A nanobody against a plasmid stabilization protein

A phenylalanine on a beta strand near the amino terminus marked the site on our target, a plasmid stabilization protein from Verrucomicrobiota. The strand offered backbone hydrogen bonds, and nearby helices offered both hydrophobic and charged side chains. Every structure and binding effect here was predicted by computer, and none was measured.

The target sequence was: MKLVFQREALEEYRDAAAHIAESSAQNSQLFIQRVEAAIAYVLQHPDSNIRGRHGTLRRKVHRQSHWLVYRRLPSDPETIEIIAIAHERRGEEYWEARFRPMEPPATPLK

The starting nanobody was: QVQLQESGGGLVQAGGSLRLSCAASGGGYVPLVMGWFRQAPGKEREFVAASRLIPSSTYYADSVRGRFTISRDNAKNTVYLEMNSLKPEDTAVYYCAATIVLTRRVYLESAYDFWGQGTQVTVSS

Predicted starting complex, target first:
Amino acid sequence: MKLVFQREALEEYRDAAAHIAESSAQNSQLFIQRVEAAIAYVLQHPDSNIRGRHGTLRRKVHRQSHWLVYRRLPSDPETIEIIAIAHERRGEEYWEARFRPMEPPATPLK
Amino acid sequence: QVQLQESGGGLVQAGGSLRLSCAASGGGYVPLVMGWFRQAPGKEREFVAASRLIPSSTYYADSVRGRFTISRDNAKNTVYLEMNSLKPEDTAVYYCAATIVLTRRVYLESAYDFWGQGTQVTVSS
């Protein structure tokens, strides 16, 4: 499985880690490790997680207040698109604006 | 589409240091791997270093390990190559490369979708 990461998803992931680090660098590192573990699981088991709106799936980040929201790209189902690292208190609608036409990876050495 | 802009090249005496920068802009997806390749006159382009974002990892060619340090400022989508203890053999055009696709094949040119124009590094004896 290939993985791509939407800019907005990476931004909110970094913001969450930075926010946690304000009170505990150790907890921020645990958050990062647990998000990475959730991503690794999704890459190995892309269809085994909770289905959501608009053909997305979600996986709870272990012992964290966040969901990993992703989909298999319709244009390339071998690619997982990370749409959000969503705090559980946010509504599901906020990441729905992130469904955009896929920019396929360019062929190397164009 | 992601665009890459290198800077920081130049002329330096052997034993000196340089810091290269590569800023990524554009595109809706984040470059998950950013790295550096180099090409000396008459040689094939070779891997120098890469920064993989997830999981966070750094990779070095054996010829630069211990002398070069790659780092990344994620807020600026910028990768840096700090080059110390430079040798005449390090003289080359240095190219920034990036991919939005997560890969373990960071040493291969074919893993990278986007390339900068290159910056010249010249190390005099």

Numbering runs sequentially along each chain, without an antibody scheme. At the start, the binder's CDR1 and CDR3 loops met the target's backbone at Leu3, Phe5 and Arg7, while CDR2 rested against Phe5, Leu10 and Ile39. A script chose the mutations, always applying them to the current lead, the best design so far.

The first variant changed the binder's tyrosine 29 to leucine and serine 110 to tyrosine. Tyr29, in CDR1, lay against the target's Val4, Gln6 and Glu81 and hydrogen-bonded to that glutamate, while Ser110, in CDR3, had no steady contact. The mutations were predicted to weaken binding greatly. No reliable bound arrangement emerged. Leucine's side chain cannot hydrogen-bond, which may have mattered, but the two effects could not be separated.

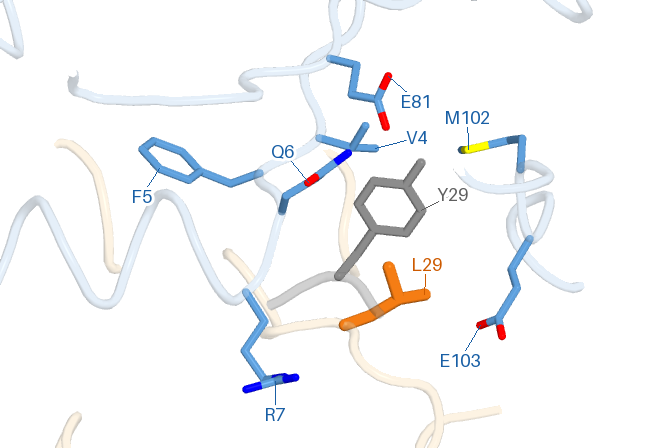
Tyrosine 29 to leucine, laid onto the earlier pose, with the old side chain gray, the new one orange and target residues including Val4, Gln6 and Glu81 blue. Here and below, any dashes link polar atoms that lie close in one sampled model; the discussion ignores those that don't recur across predictions.

Next came tyrosine 29 to aspartate with leucine 32 to tyrosine. Leu32, also in CDR1, had touched the target's Leu3 and Phe5. In the model, this variant engaged the target far less strongly than the current lead did, and its position was uncertain. Aspartate may have been repelled by Glu81, or the larger Tyr32 may have crowded the strand.

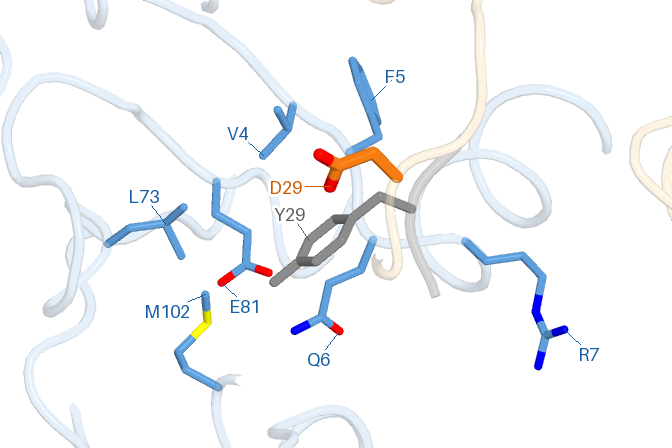
Tyrosine 29 to aspartate, with target Val4, Gln6 and Glu81.

In CDR3, isoleucine 100 to leucine was paired with tyrosine 112 to arginine. Ile100 had rested on the target's Val4, and Tyr112 had no consistent partner. The binder's predicted hold on the target was much weaker, with no dependable pose. A poorer fit at Val4 or a disturbed loop shape could have been responsible.

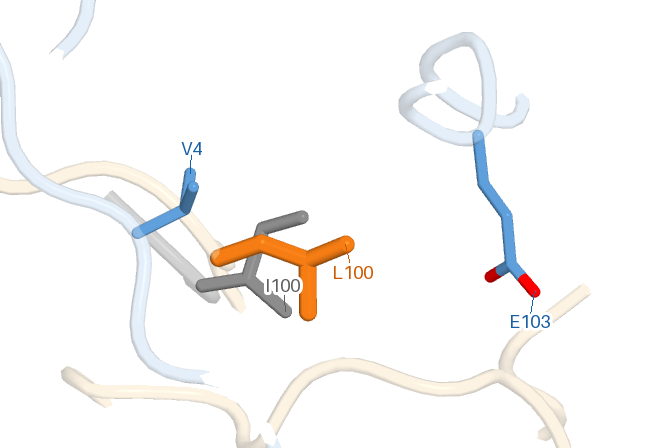
Isoleucine 100 to leucine, with target Val4 and Glu103.

Another CDR3 variant combined valine 101 to isoleucine with aspartate 113 to phenylalanine. Val101 had leaned on the target's Lys2, and Asp113 had grazed Thr107. These mutations had essentially no effect on predicted binding and were not kept. Ile101 still met Lys2, Phe113 reached Pro105 and Pro108, and the binder's Trp115 met Leu109. Those added contacts lay on the target's tail, which may have been too mobile to reward them.

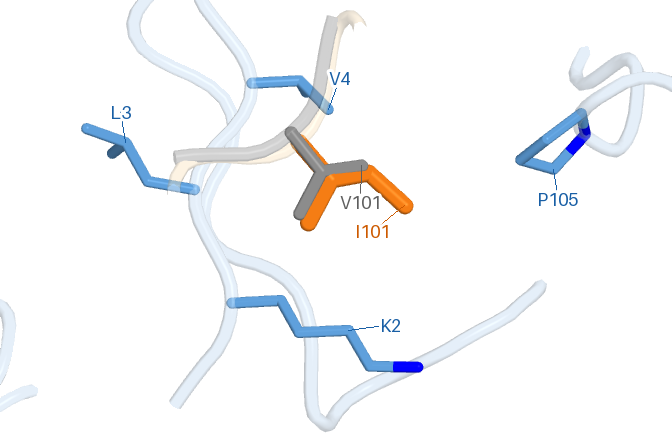
Valine 101 to isoleucine, with target Lys2, Leu3 and Val4.

Tyrosine 29 to asparagine was then tried alone, replacing the ring beside the target's Val4, Gln6 and Glu81. The variant was computed to engage the target far less strongly than the current lead did, and could not be placed reliably. Polarity alone was apparently insufficient, probably because asparagine lacks tyrosine's reach and broad surface.

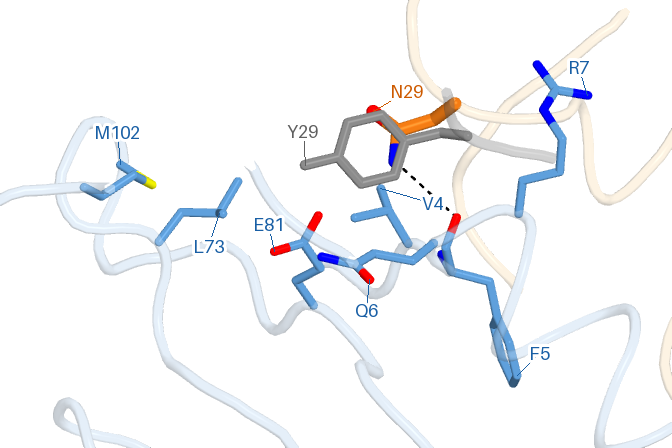
Tyrosine 29 to asparagine, with target Val4, Gln6 and Glu81.

On either side of that tyrosine came glycine 28 to arginine and valine 30 to threonine. Gly28 and Val30 had formed backbone hydrogen bonds with the target's Arg7 and Phe5 respectively, and Val30 had also touched Arg7 and Leu10. The binder's modelled hold was stronger, and this variant became the current lead. Both backbone bonds survived, and Thr30 still met Leu10. Arg28 added a hydrogen bond to the backbone of the target's Arg98, despite lying near the target's positive Arg71. That bond may have helped offset contacts lost by the binder's Leu32, Leu53 and Ile54, though this variant alone could not divide the credit.

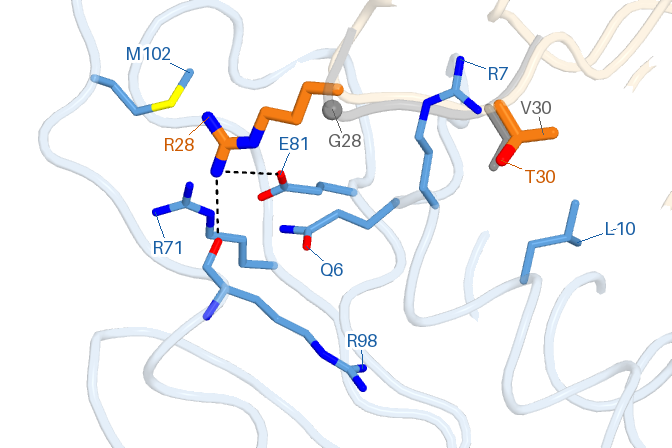
Glycine 28 to arginine and valine 30 to threonine, with target Arg7, Leu10, Arg71 and Arg98.

On this background, tyrosine 29 to tryptophan accompanied leucine 53 to phenylalanine. Tyr29 now touched the target's Phe5 as well as its earlier partners, while Leu53, in CDR2, only brushed Leu10 and Arg14. The pair weakened predicted binding. Trp29 kept the Glu81 hydrogen bond and additionally reached Leu73 and Pro105, while Phe53 skimmed Arg14. The contacts did not explain the loss, but they showed that touching more of the target guaranteed nothing.

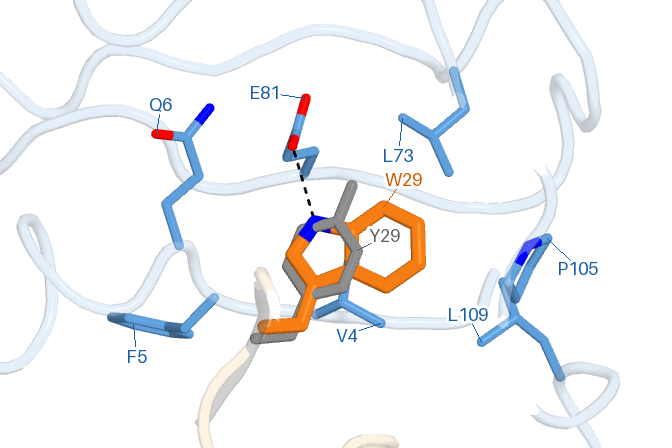
Tyrosine 29 to tryptophan, with target Val4, Leu73, Glu81 and Pro105.

Threonine 30 to valine restored the original residue where threonine had bonded to the target's Phe5 backbone and touched Leu10. This variant was predicted to engage the target less strongly than the current lead did. Valine kept both interactions and regained contact with Arg7, so the contacts offered no explanation. Threonine evidently contributed in its own right beside Arg28, perhaps because its hydroxyl suited a partly exposed position.

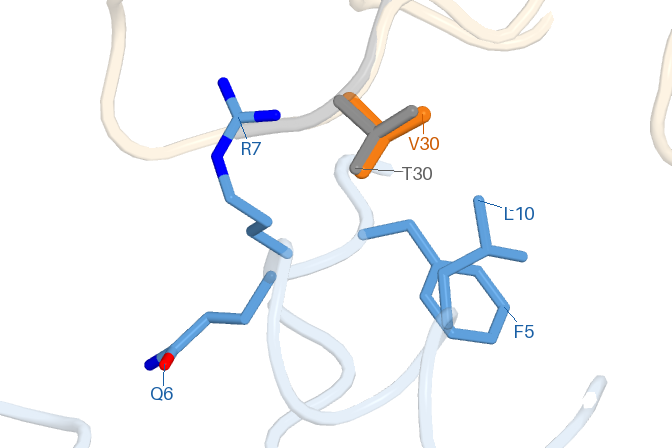
Threonine 30 to valine, with target Phe5, Arg7 and Leu10.

Tyrosine 29 to leucine then appeared with isoleucine 54 to valine. The tyrosine had bridged the target's strand and Glu81, and Ile54, in CDR2, had rested against Phe5. The computed hold was much weaker, and no trustworthy pose was found. Losing the ring was the likely cause, although shortening residue 54 may have contributed.

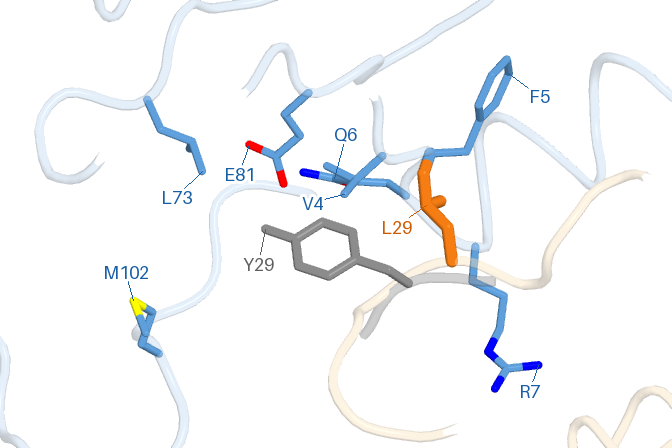
Tyrosine 29 to leucine, with target Val4, Phe5, Gln6 and Glu81.

Arginine 28 to leucine replaced the side chain that had reached the backbone of the target's Arg98. The mutation weakened binding in the model. Leu28 kept the backbone bond to Arg7 and lay against Arg100, but the Arg98 bond was gone, and the binder's framework Asn74 no longer nestled against Arg14. A long hydrogen-bond donor seemed to suit this spot better than a hydrophobic group.

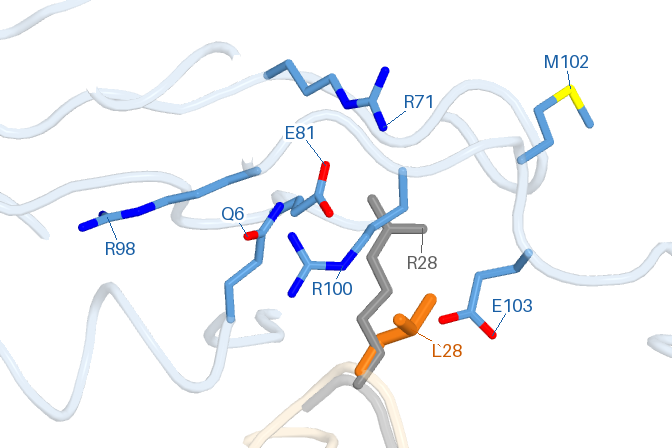
Arginine 28 to leucine, with target Arg71, Arg98 and Arg100.

Arginine 28 to serine was combined with threonine 30 to valine, altering the residues that had met the target's Arg98 and Leu10. The variant was expected to engage the target far less strongly than the current lead did. The backbone bonds to Arg7 and Phe5 remained, but serine did not reach Arg98. Since changes at each position had cost something alone, two penalties plausibly added up.

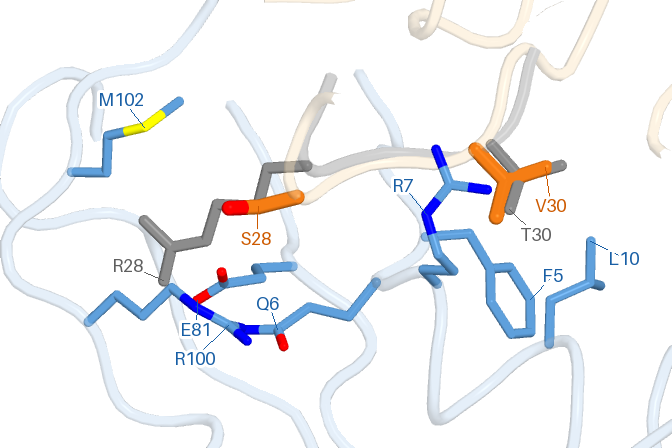
Arginine 28 to serine and threonine 30 to valine, with target Phe5, Arg7 and Leu10.

Arginine 28 to lysine and tyrosine 29 to methionine replaced the binder's hydrogen-bonding partners for Arg98 and Glu81. The predicted hold was much weaker, with no well-defined complex. Lysine preserved the charge, whereas methionine offered neither ring nor donor, so I suspected position 29 more, though lysine was never tested alone.

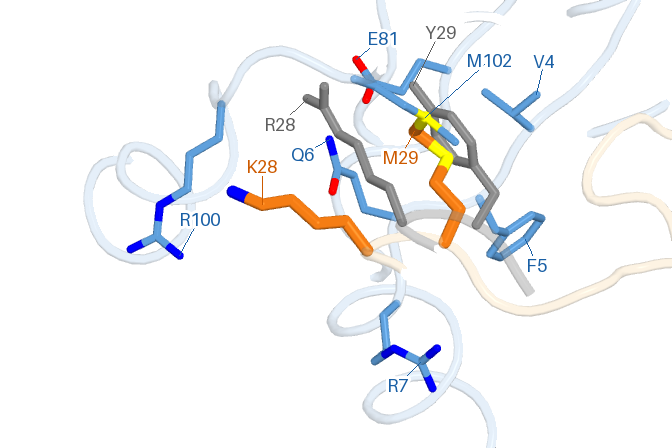
Arginine 28 to lysine and tyrosine 29 to methionine, with target Val4, Arg7 and Glu81.

Proline 55 to asparagine, in CDR2, came with leucine 102 to methionine, in CDR3. Pro55 had scarcely reached the target's Glu36, while Leu102 had lain against Leu3 and paired with its backbone. Together they greatly weakened modelled binding, leaving the pose unresolved. Both mutations could have added flexibility, but neither could be singled out.

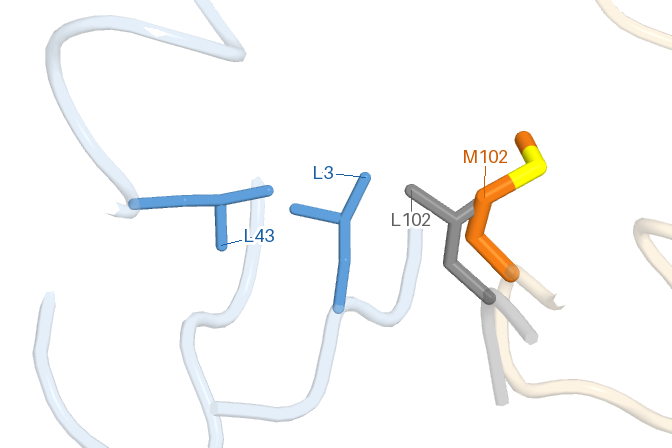
Leucine 102 to methionine, with target Leu3 and Leu43.

Serine 56 to alanine removed a hydroxyl from a CDR2 residue that had only grazed the target's Glu36. This variant was predicted to engage the target more strongly than the current lead did, and took its place. Ala56 made the same glancing contact, so the interface did not explain the gain. Alanine may have favored a suitable loop shape.

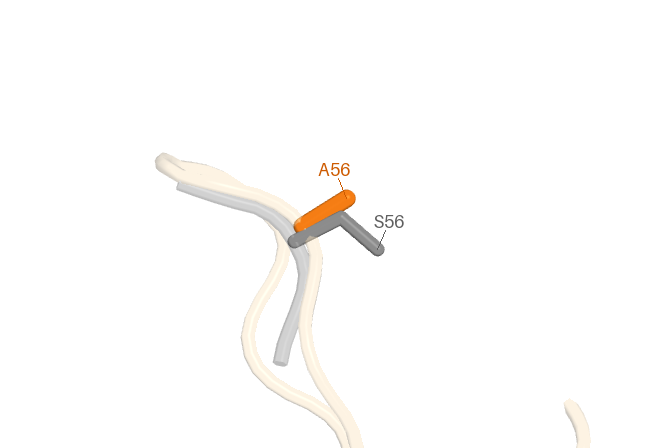
Serine 56 to alanine, with no target residue near enough to draw.

With Ala56 in place, glycine 27 to arginine was paired with tyrosine 29 to histidine. The Gly27 backbone had hydrogen-bonded to the target's Arg7, and Tyr29 had covered Val4, Phe5, Gln6 and Glu81. The binder's computed hold was weaker. His29 still bonded to Glu81 but lay against only Val4 and Phe5. Arg27 merely brushed Arg7 and Met102, and the binder's Thr30 lost its backbone bond to Phe5. Either mutation might have shifted CDR1 along the strand.

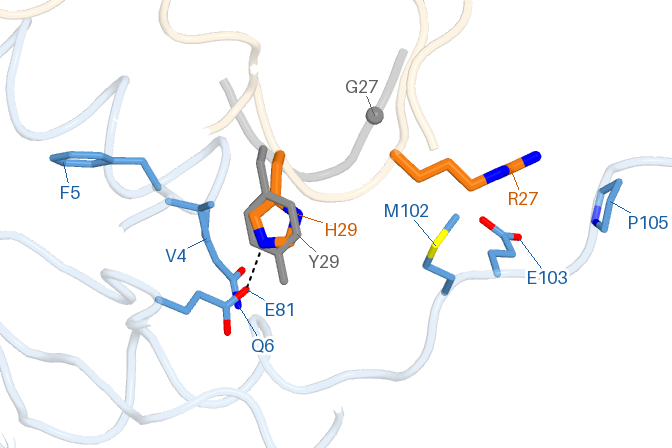
Glycine 27 to arginine and tyrosine 29 to histidine, with target Val4, Phe5, Glu81 and Met102.

Tyrosine 29 to isoleucine, on its own, put a branched hydrocarbon where the ring had met the target's strand and Glu81. The mutation sharply weakened predicted binding, and no convincing pose remained. Hydrophobicity alone seemed no more adequate here than polarity alone had been.

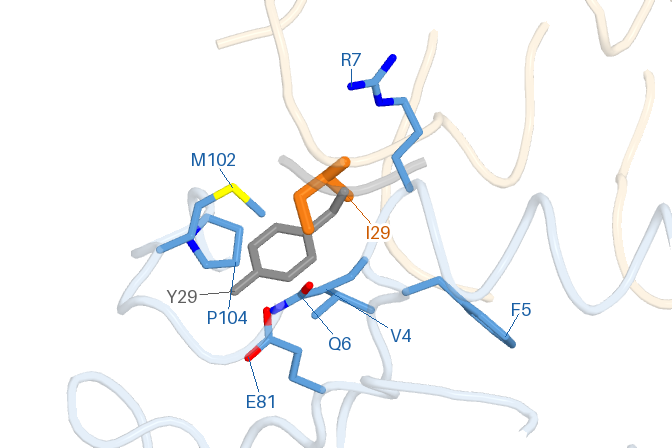
Tyrosine 29 to isoleucine, with target Val4, Phe5, Gln6 and Glu81.

Proline 55 to phenylalanine changed a CDR2 residue in faint contact with the target's Glu36. In the model, the variant engaged the target more strongly than the current lead did, and it was kept. Phe55 settled against Glu36, Ile39 and Ala40, and its backbone hydrogen-bonded to Glu36. The binder's Leu32 also gained contact with Leu3 and Val4, and its Leu53 with Leu10. The ring probably covered unused helix surface, while replacing proline freed a backbone amide to donate a bond.

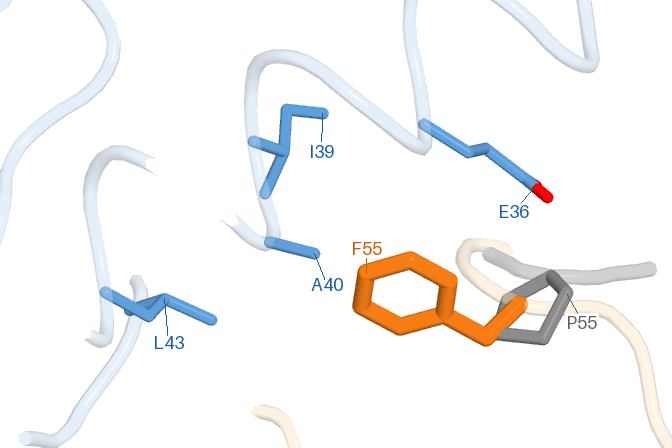
Proline 55 to phenylalanine, with target Glu36, Ile39, Ala40 and Leu43.

That variant was the best overall, carrying glycine 28 to arginine, valine 30 to threonine, proline 55 to phenylalanine and serine 56 to alanine. Its predicted binding was far better than the starting design's, and its interface was modelled with confidence.

Its sequence was: QVQLQESGGGLVQAGGSLRLSCAASGGRYTPLVMGWFRQAPGKEREFVAASRLIFASTYYADSVRGRFTISRDNAKNTVYLEMNSLKPEDTAVYYCAATIVLTRRVYLESAYDFWGQGTQVTVSS

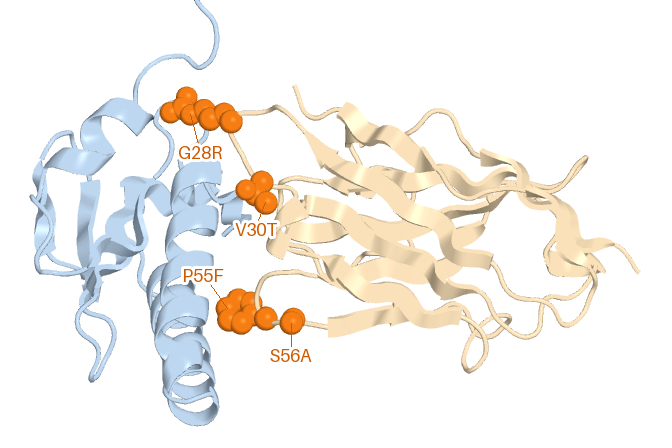
The final complex, with the target pale blue, the binder pale orange and the side chains that differ from the start as orange spheres.

So what did this target want? The predictions favored a binder that paired with the backbone of the target's Leu3, Phe5 and Arg7 through positions 102, 30 and 28, with hydrophobic Leu32, Ile54 and Ile100 alongside. At position 29 they favored tyrosine, a ring that could lie on the strand and donate a hydrogen bond to Glu81. Among its replacements, only tryptophan and histidine, which share those abilities, retained a pose. Threonine was preferred to valine at 30, and arginine was preferred at 28, where it finally reached the target's Arg98 backbone, touched Met102 and formed a salt bridge with Glu81. In CDR2, the predictions favored phenylalanine at 55, against the helix, and alanine at 56. They gave no clear reward for extra contacts with the target's tail, and they argued against shorter, uncharged residues at 28 and, most consistently, against non-aromatic residues at 29.